# Side-chain swaps in a minibinder against an archaeal MIP18 family-like protein

The target was an archaeal MIP18 family-like domain-containing protein.

Target sequence: MSLDKKDVMRVLENVYDPEYPASIVEMGMVDEDSVEVGDGEVKVQFKPTTPFCPMGGLIGVLIRYALEKALNVKAEVRVKPGTHLNEAMVNTMINDEAQYKRVLGQLSDMGMLERCVKVK

Starting binder: QNQQQQERERRLRRKFKRLKRILRRIYGRRFNRRLERIIFQFYLRQPEYMEKMMESIDKELKKLQQ

This is the structural model for those sequences.
Amino acid sequence: MSLDKKDVMRVLENVYDPEYPASIVEMGMVDEDSVEVGDGEVKVQFKPTTPFCPMGGLIGVLIRYALEKALNVKAEVRVKPGTHLNEAMVNTMINDEAQYKRVLGQLSDMGMLERCVKVK
Amino acid sequence: QNQQQQERERRLRRKFKRLKRILRRIYGRRFNRRLERIIFQFYLRQPEYMEKMMESIDKELKKLQQ
């Protein structure tokens, strides 16, 4: 069964902002135009609520976690270019495997995975 | 026995005070104690990310002064 953008959007609708009780889709952080689906791979760009967002990397890690868990794919998640002051740091935090695993482990310890990611 | 870790945490709390002031100005009333706790707990184990954020903010503030 091949993936399409609708499958990705269903997952993203179940990723929630840690601060506000709304999905990142409802908040306008991602949409179908921000999603690319390839052979066994998904690419997502997200726009943080402000360029100063201290949780931009945290949100990106939550998105990657949700996509890889629910769809069993490789996910490349990046901040939309020009929308965060620390774009490179955030993208590295999400996509460097050692940093991703370290941050993910911390989010798990904080209970953030259960609170913010509602995928089956 | 955790003197070194407690001293490190105190240094991070002092740096975090400056970040808190900046975030309160940006987010206003949305920067509550729950958000503050989440952000601090995150940076406690990732202090290099806090330092990088502060550097970027300092650069932006300097541009506005020119």
């Amino acid at each position: 069964m091949s993936l399409d953008k609708k499958d990705v959007m269903r997952v993203l609708e179940n990723v929630y902002d840690p601060e506000y009780p709304a999905s990142i889709v409802e908040m306008g952080m991602v949409d179908e135009d921000s999603v690319e689906v390839g052979d066994g791979e998904v690419k997502v760009q997200f726009k943080p609520t402000t360029p100063f967002c201290p949780m931009g990397g945290l949100i990106g890690v939550l998105i990657r976690y949700a996509l890889e868990k629910a769809l069993n794919v490789k996910a490349e998640v990046r901040v939309k270019p020009g929308t965060h002051l620390n774009e490179a740091m955030v993208n590295t935090m999400i996509n460097d495997e050692a940093q991703y695993k370290r941050v993910l482990g911390q989010l798990s310890d904080m209970g953030m995975l259960e609170r913010c990611v509602k995928v089956k | 026995q955790n003197q070194q870790q407690q001293e490190r945490e105190r240094r991070l709390r002092r740096k975090f005070k400056r970040l808190k002031r900046i975030l309160r100005r940006i987010y206003g009333r949305r920067f509550n104690r729950r958000l503050e706790r989440i952000i601090f707990q995150f940076y406690l184990r990732q202090p290099e990310y806090m330092e990088k954020m502060m550097e970027s903010i300092d650069k932006e503030l300097k541009k506005l002064q020119q």

All structures were predicted, and every binding outcome was computed from them rather than measured.

## R45E

The R45E mutant's predicted affinity stayed about level with the template, the best design so far and here still the starting binder. Arg45, on binder helix 2, had rested against target Gln106 and formed a salt bridge with Asp109. The mutant could not be placed reliably, leaving its tolerance of the charge reversal unexplained. The swap was not kept.

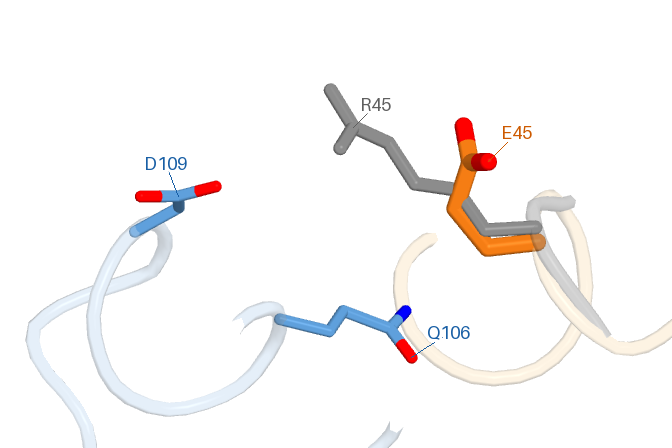
R45E, with the old side chain in gray, the new one in orange, and target Gln106 and Asp109 in blue. The close-ups each come from a single predicted structure, whose polar contacts are dashed; the text follows the consensus of the predictions, so the two can differ.

## M53R/E60D

When M53R/E60D was introduced into the template, predicted binding declined. On binder helix 3, Met53 had touched target Asn86, and Glu60 had touched target Leu85. Adding a charge or shortening a side chain might have disturbed this patch, but the mutant's pose was uncertain. Both swaps were dropped.

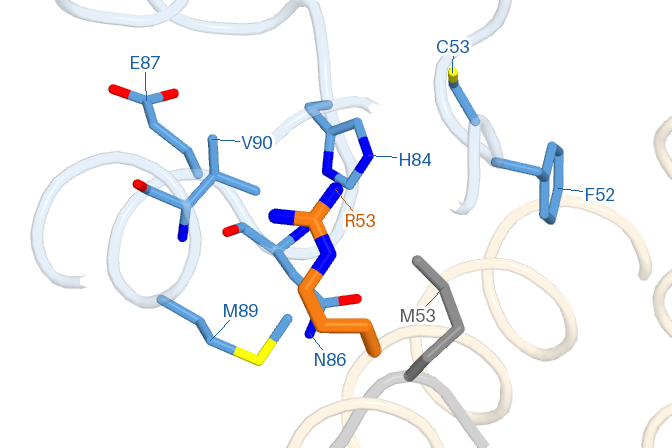
M53R laid onto the template's pose, near target Phe52, His84, Asn86 and Met89.

## F42W

In the F42W mutant, modelled recognition of the target was greatly improved over the template. Phe42, on binder helix 2, had contacted target Met93, Val103 and Gln106. Trp42 gave up Gln106, including a backbone hydrogen bond, but kept the other two and reached Leu58, Leu107 and Met110. The larger indole probably filled this hydrophobic pocket more completely.

Elsewhere, binder Tyr27 switched its hydrogen bond from target Thr50 to Glu19, and a backbone hydrogen bond to target Gln106 passed from binder Gln41 to Arg45. This mutant became the template.

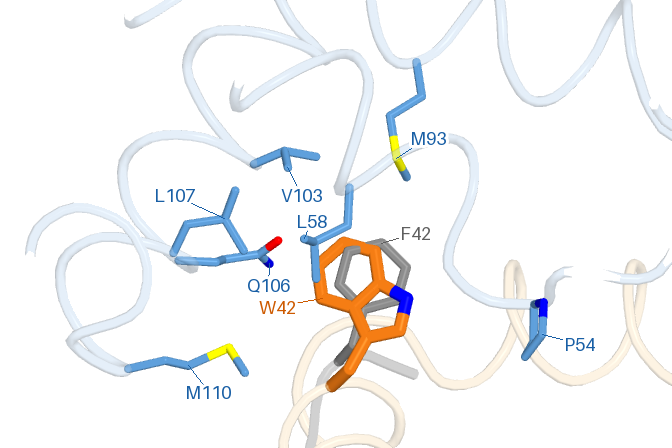
F42W among target Leu58, Met93, Val103, Leu107 and Met110.

## I38M/W42F/R45N

I38M/W42F/R45N was predicted to be a strongly affinity-reducing change. Binder Phe42 retained target Leu58 and Met93 but lost Val103, Leu107 and Met110. Binder Met38 traded target Met55 for Pro18 and Met112, while binder Asn45 kept only its packing against target Gln106. An underfilled pocket would fit the F42W result, although the other swaps may have contributed. The template was retained.

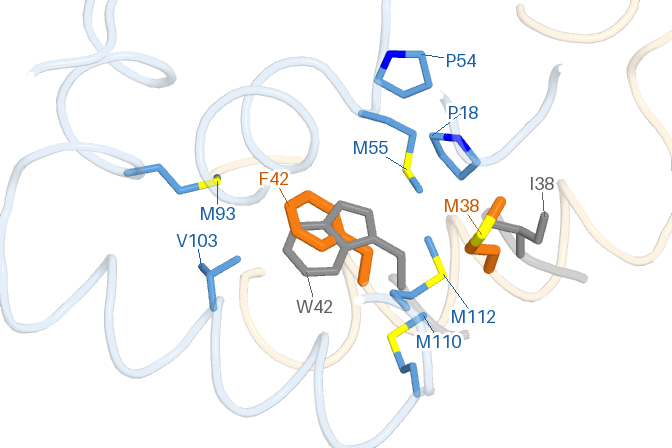
W42F and I38M with target Pro18, Met55, Met93, Val103, Met110 and Met112.

## S56G

For S56G, computed binding deteriorated relative to the template. Ser56, on binder helix 3, had hydrogen-bonded to target Asn86, whereas glycine made no lasting contact. Removing the hydroxyl was a likely cause, perhaps compounded by glycine's tendency to loosen helices. Ser56 stayed.

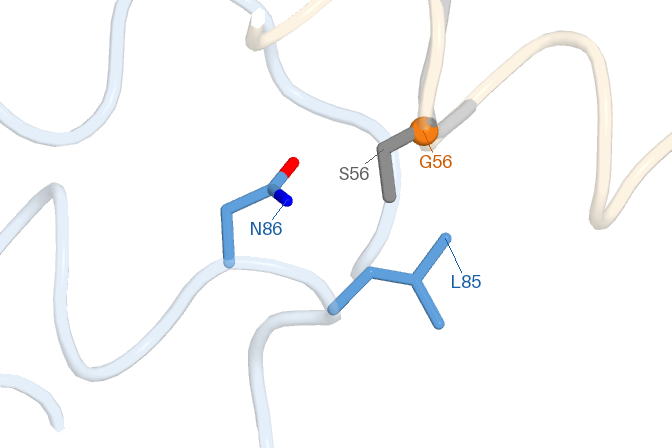
S56G beside target Leu85 and Asn86.

## R30T/E60D

The R30T/E60D mutant's predicted affinity decreased sharply. Arg30, in a binder loop, had formed a salt bridge with target Glu19, and binder Glu60 had lain against target Leu85. Neutral threonine could not supply that charge pairing, but with two swaps and no dependable pose, the cause remained open. Neither was kept.

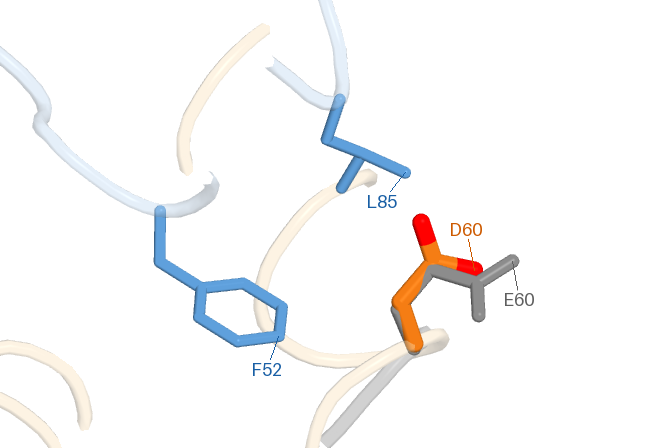
E60D laid onto the template's pose, beside target Phe52 and Leu85.

## I38R/I57V

The I38R/I57V mutant's modelled affinity sank far below the template's. Binder Ile38 had contacted target Met55, and binder Ile57 had contacted target Phe52 and Leu85. No trustworthy pose emerged, so a charge beside methionine and the shorter reach of valine were only possible explanations. The mutant was discarded.

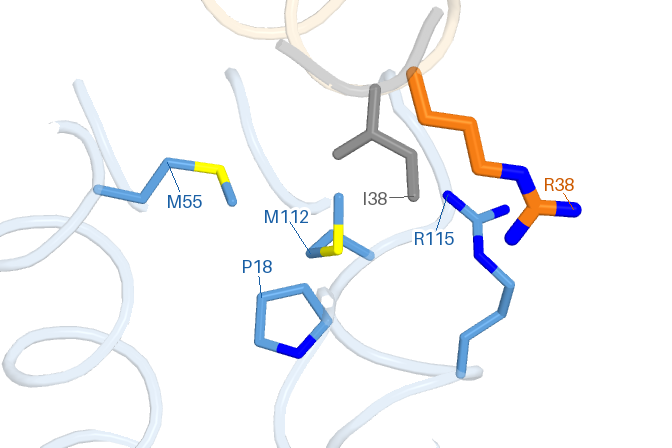
I38R laid onto the template's pose, near target Pro18, Met55, Met112 and Arg115.

## R21P/R45Y

When R21P/R45Y was introduced, predicted binding improved. Like the arginine before it, binder Tyr45 made a backbone hydrogen bond to target Gln106 and lay against Gln106 and Met110, and it also touched Asp109. Its flat ring may have covered this target helix better.

Position 21, in binder helix 1, had no persistent target contact before or after. Proline can bend a helix, however, and nearby binder Leu23 lost target Pro54, so neither swap could be credited alone. Both entered the template.

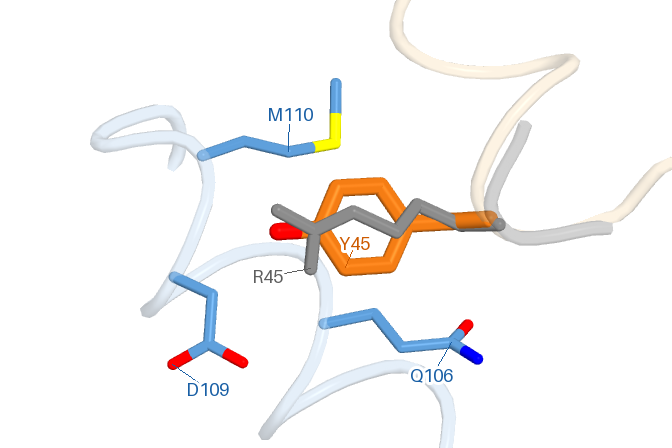
R45Y with target Gln106, Asp109 and Met110.

## I38L/E51D/K63R

I38L/E51D/K63R was computed to be an affinity-enhancing change. Binder Ile38 had touched only target Met55, while Leu38 also reached Pro18 and Glu19. Binder Leu23 and Met53 both gained contact with target Pro54. Positions 51 and 63, on binder helix 3, had no stable contacts in either design. Leucine's different branching plausibly suited the target loops, though that swap was not tested alone. All three joined the template.

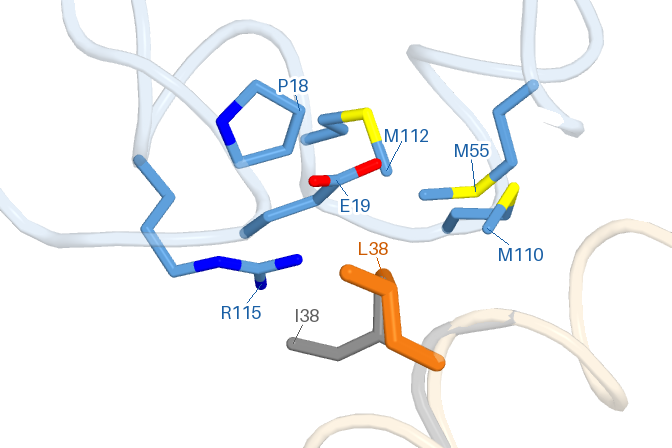
I38L near target Pro18, Glu19, Met55 and Met112.

## W42Y

For W42Y, predicted binding deteriorated severely relative to the template. Binder Trp42 had been nestled among target Met55, Leu58, Met93, Val103, Leu107 and Met110. The mutant's placement was unresolved, but a smaller ring bearing a polar hydroxyl was probably a poor match for this nonpolar pocket. Trp42 stayed.

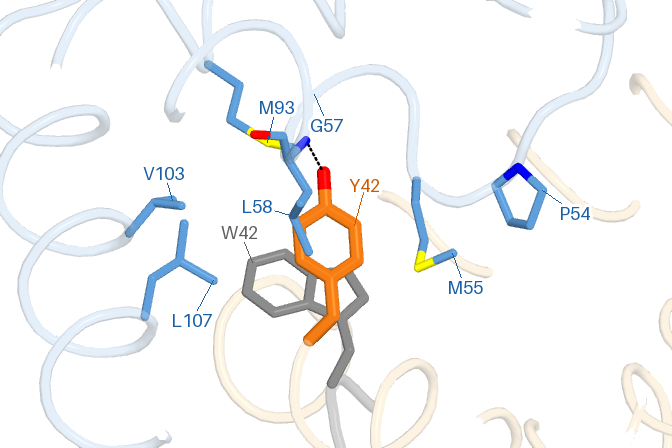
W42Y among target Met55, Leu58, Met93, Val103 and Leu107.

## Q41F/W42F/S56L

The Q41F/W42F/S56L mutant's computed affinity decreased greatly. Binder Phe42 held only target Met55 and Met93, and binder Phe41 merely grazed target Met110, where glutamine had packed. Binder Leu56 still touched target Asn86 but could not replace serine's hydrogen bond. The losses at 42 and 56 echoed earlier mutants, though their shares could not be separated. The template stood.

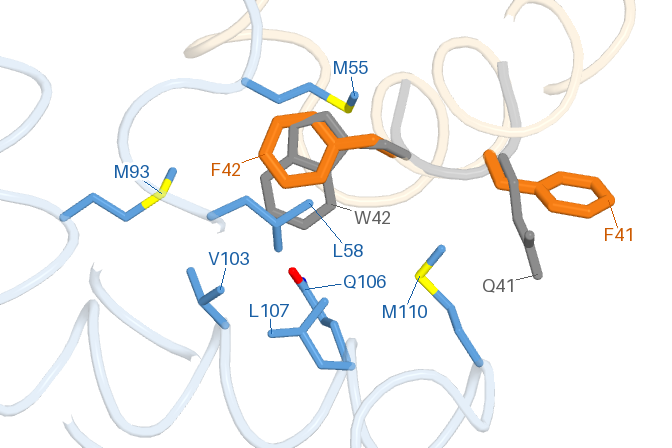
W42F and Q41F with target Met55, Leu58, Met93, Val103, Leu107 and Met110.

## L35E

The L35E mutant's predicted affinity fell far below the template's. Leu35, on binder helix 2, had leaned against target Glu19. Glutamate there would put one negative charge beside another, making repulsion a reasonable inference, although no reliable pose was available to support it. Leu35 was retained.

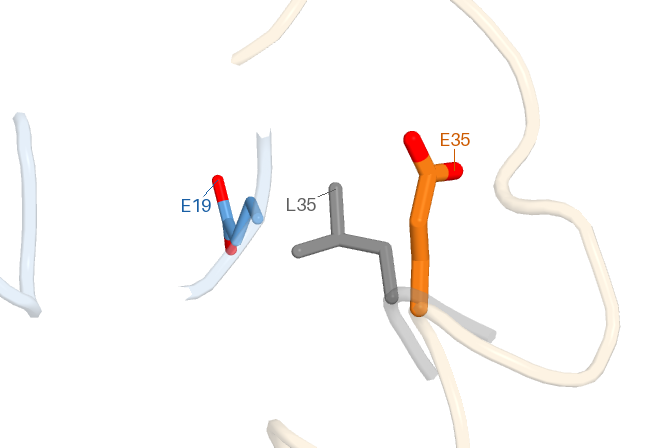
L35E beside target Glu19.

## L38W/I57L

When L38W/I57L was introduced, modelled binding declined steeply. Both binder positions kept their partners, with Trp38 adding target Leu58 and Met112, and Leu57 adding target Pro54 and Leu85. Meanwhile, binder Trp42 exchanged target Met93 for Gln106, and binder Leu23 and Gln41 lost target Pro54 and Met110, respectively. A second indole may have crowded Trp42, but the contacts did not clearly explain so large a drop. Neither swap was kept.

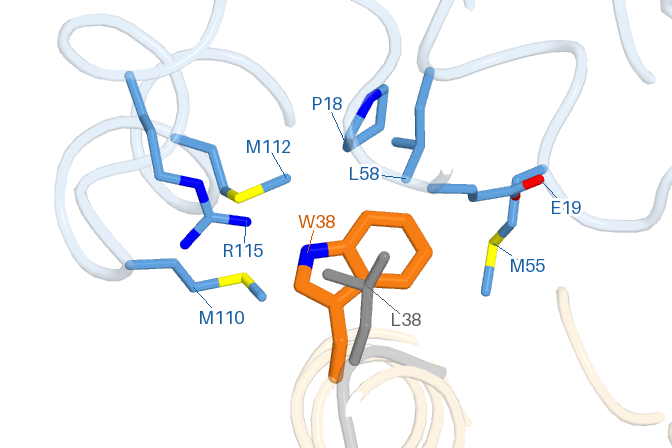
L38W with target Pro18, Glu19, Met55, Leu58 and Met112.

## D51E

In the D51E mutant, predicted recognition of the target was about equal to the template's. Neither acid at binder position 51 engaged the target consistently. This reversal suggested that the earlier predicted gain from I38L/E51D/K63R owed little to E51D. The template kept Asp51.

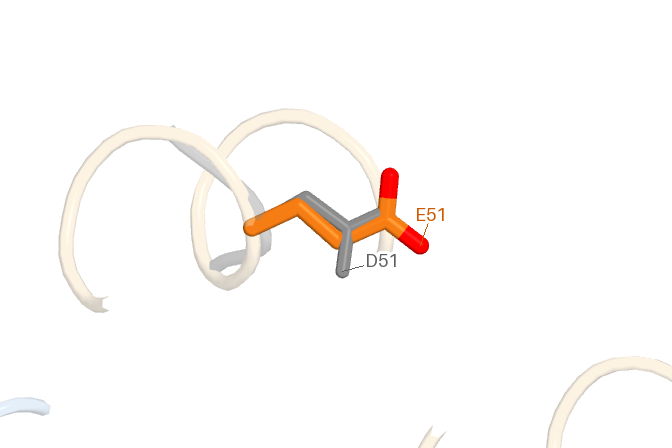
D51E, with no target residue close enough to be drawn.

## Q41R

Q41R was predicted to be a roughly affinity-neutral change. Binder Arg41 preserved the packing against target Met110 and added a hydrogen bond to its backbone, but also approached the positive charge of target Arg115. Binder Leu23 and Ile26 lost target Pro54, and binder Ile39 lost target Met55. Gains and losses may have cancelled, and Gln41 stayed.

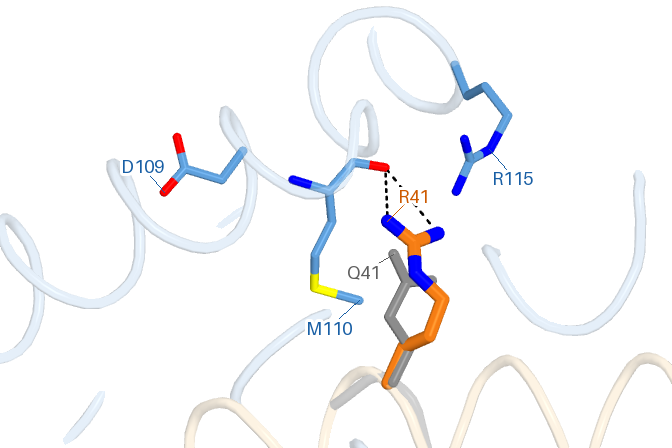
Q41R near target Asp109, Met110 and Arg115.

## R34V/Y49Q

For R34V/Y49Q, computed binding deteriorated greatly relative to the template. Binder Tyr49 had spanned target Met89 and Met93, whereas Gln49 reached only Met89. Binder Tyr45 also lost its backbone hydrogen bond to target Gln106 and its contact with Asp109. Binder position 34 had no steady partner either way. Losing an aromatic ring against the methionines seemed the likelier cause, though R34V could not be excluded. Both swaps were dropped.

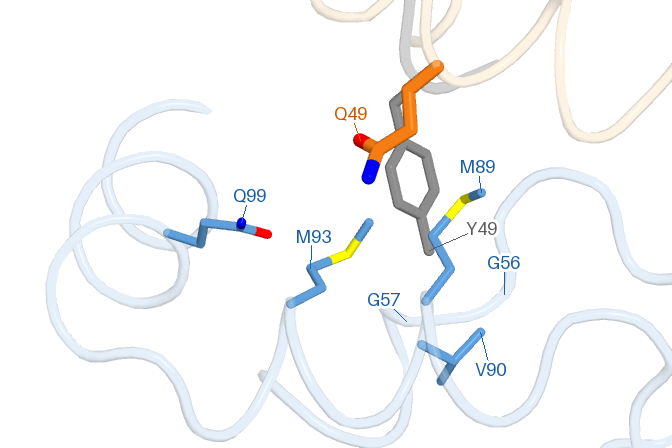
Y49Q near target Met89, Val90, Met93 and Gln99.

## R21P/I38L/F42W/R45Y/E51D/K63R

The best design overall carried R21P/I38L/F42W/R45Y/E51D/K63R. Its interface was modelled with confidence, and it was predicted to bind far better than the starting binder.

Final binder: QNQQQQERERRLRRKFKRLKPILRRIYGRRFNRRLERLIFQWYLYQPEYMDKMMESIDKELKRLQQ

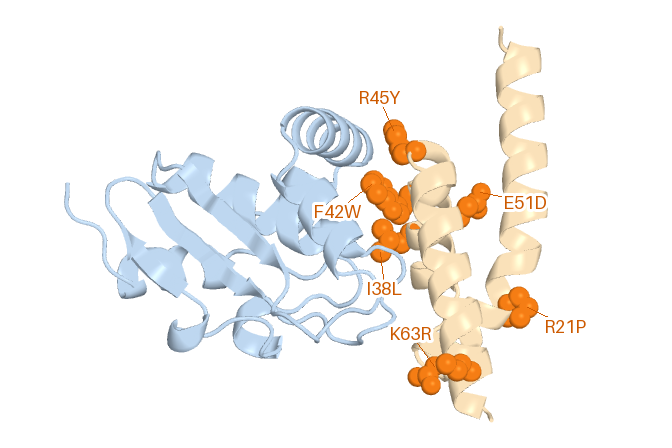
The final complex, with the target in pale blue, the binder in pale orange, and side chains that differ from the start as orange spheres.

## What this target wants from a binder

Above all, the predictions favored tryptophan at binder position 42, in the pocket lined by target Met55, Leu58, Met93, Val103, Leu107 and Met110. Around it, they favored leucine at 38 against target Pro18, Glu19 and Met55, tyrosine at 45 along target Gln106, Asp109 and Met110, and tyrosine at 49 over target Met89 and Met93. Those three preferences rested on combined swaps and were less certain.

Near target Glu19, the favored binder had nonpolar Leu35, hydrogen-bonding Tyr27 and positively charged Arg30. On helix 3, it offered the Ser56 hydroxyl to target Asn86, while binder Met53, Ile57 and Glu60 covered the loops around target Phe52 and Leu85. Of these binder positions, only 35 and 56 were tested alone.

The predictions argued against smaller rings at 42, an acid at 35 and glycine at 56, and more tentatively against arginine or tryptophan at 38. Extra contacts did not by themselves raise predicted affinity, and the favored designs kept the tryptophan pocket filled while preserving the polar pairings around it.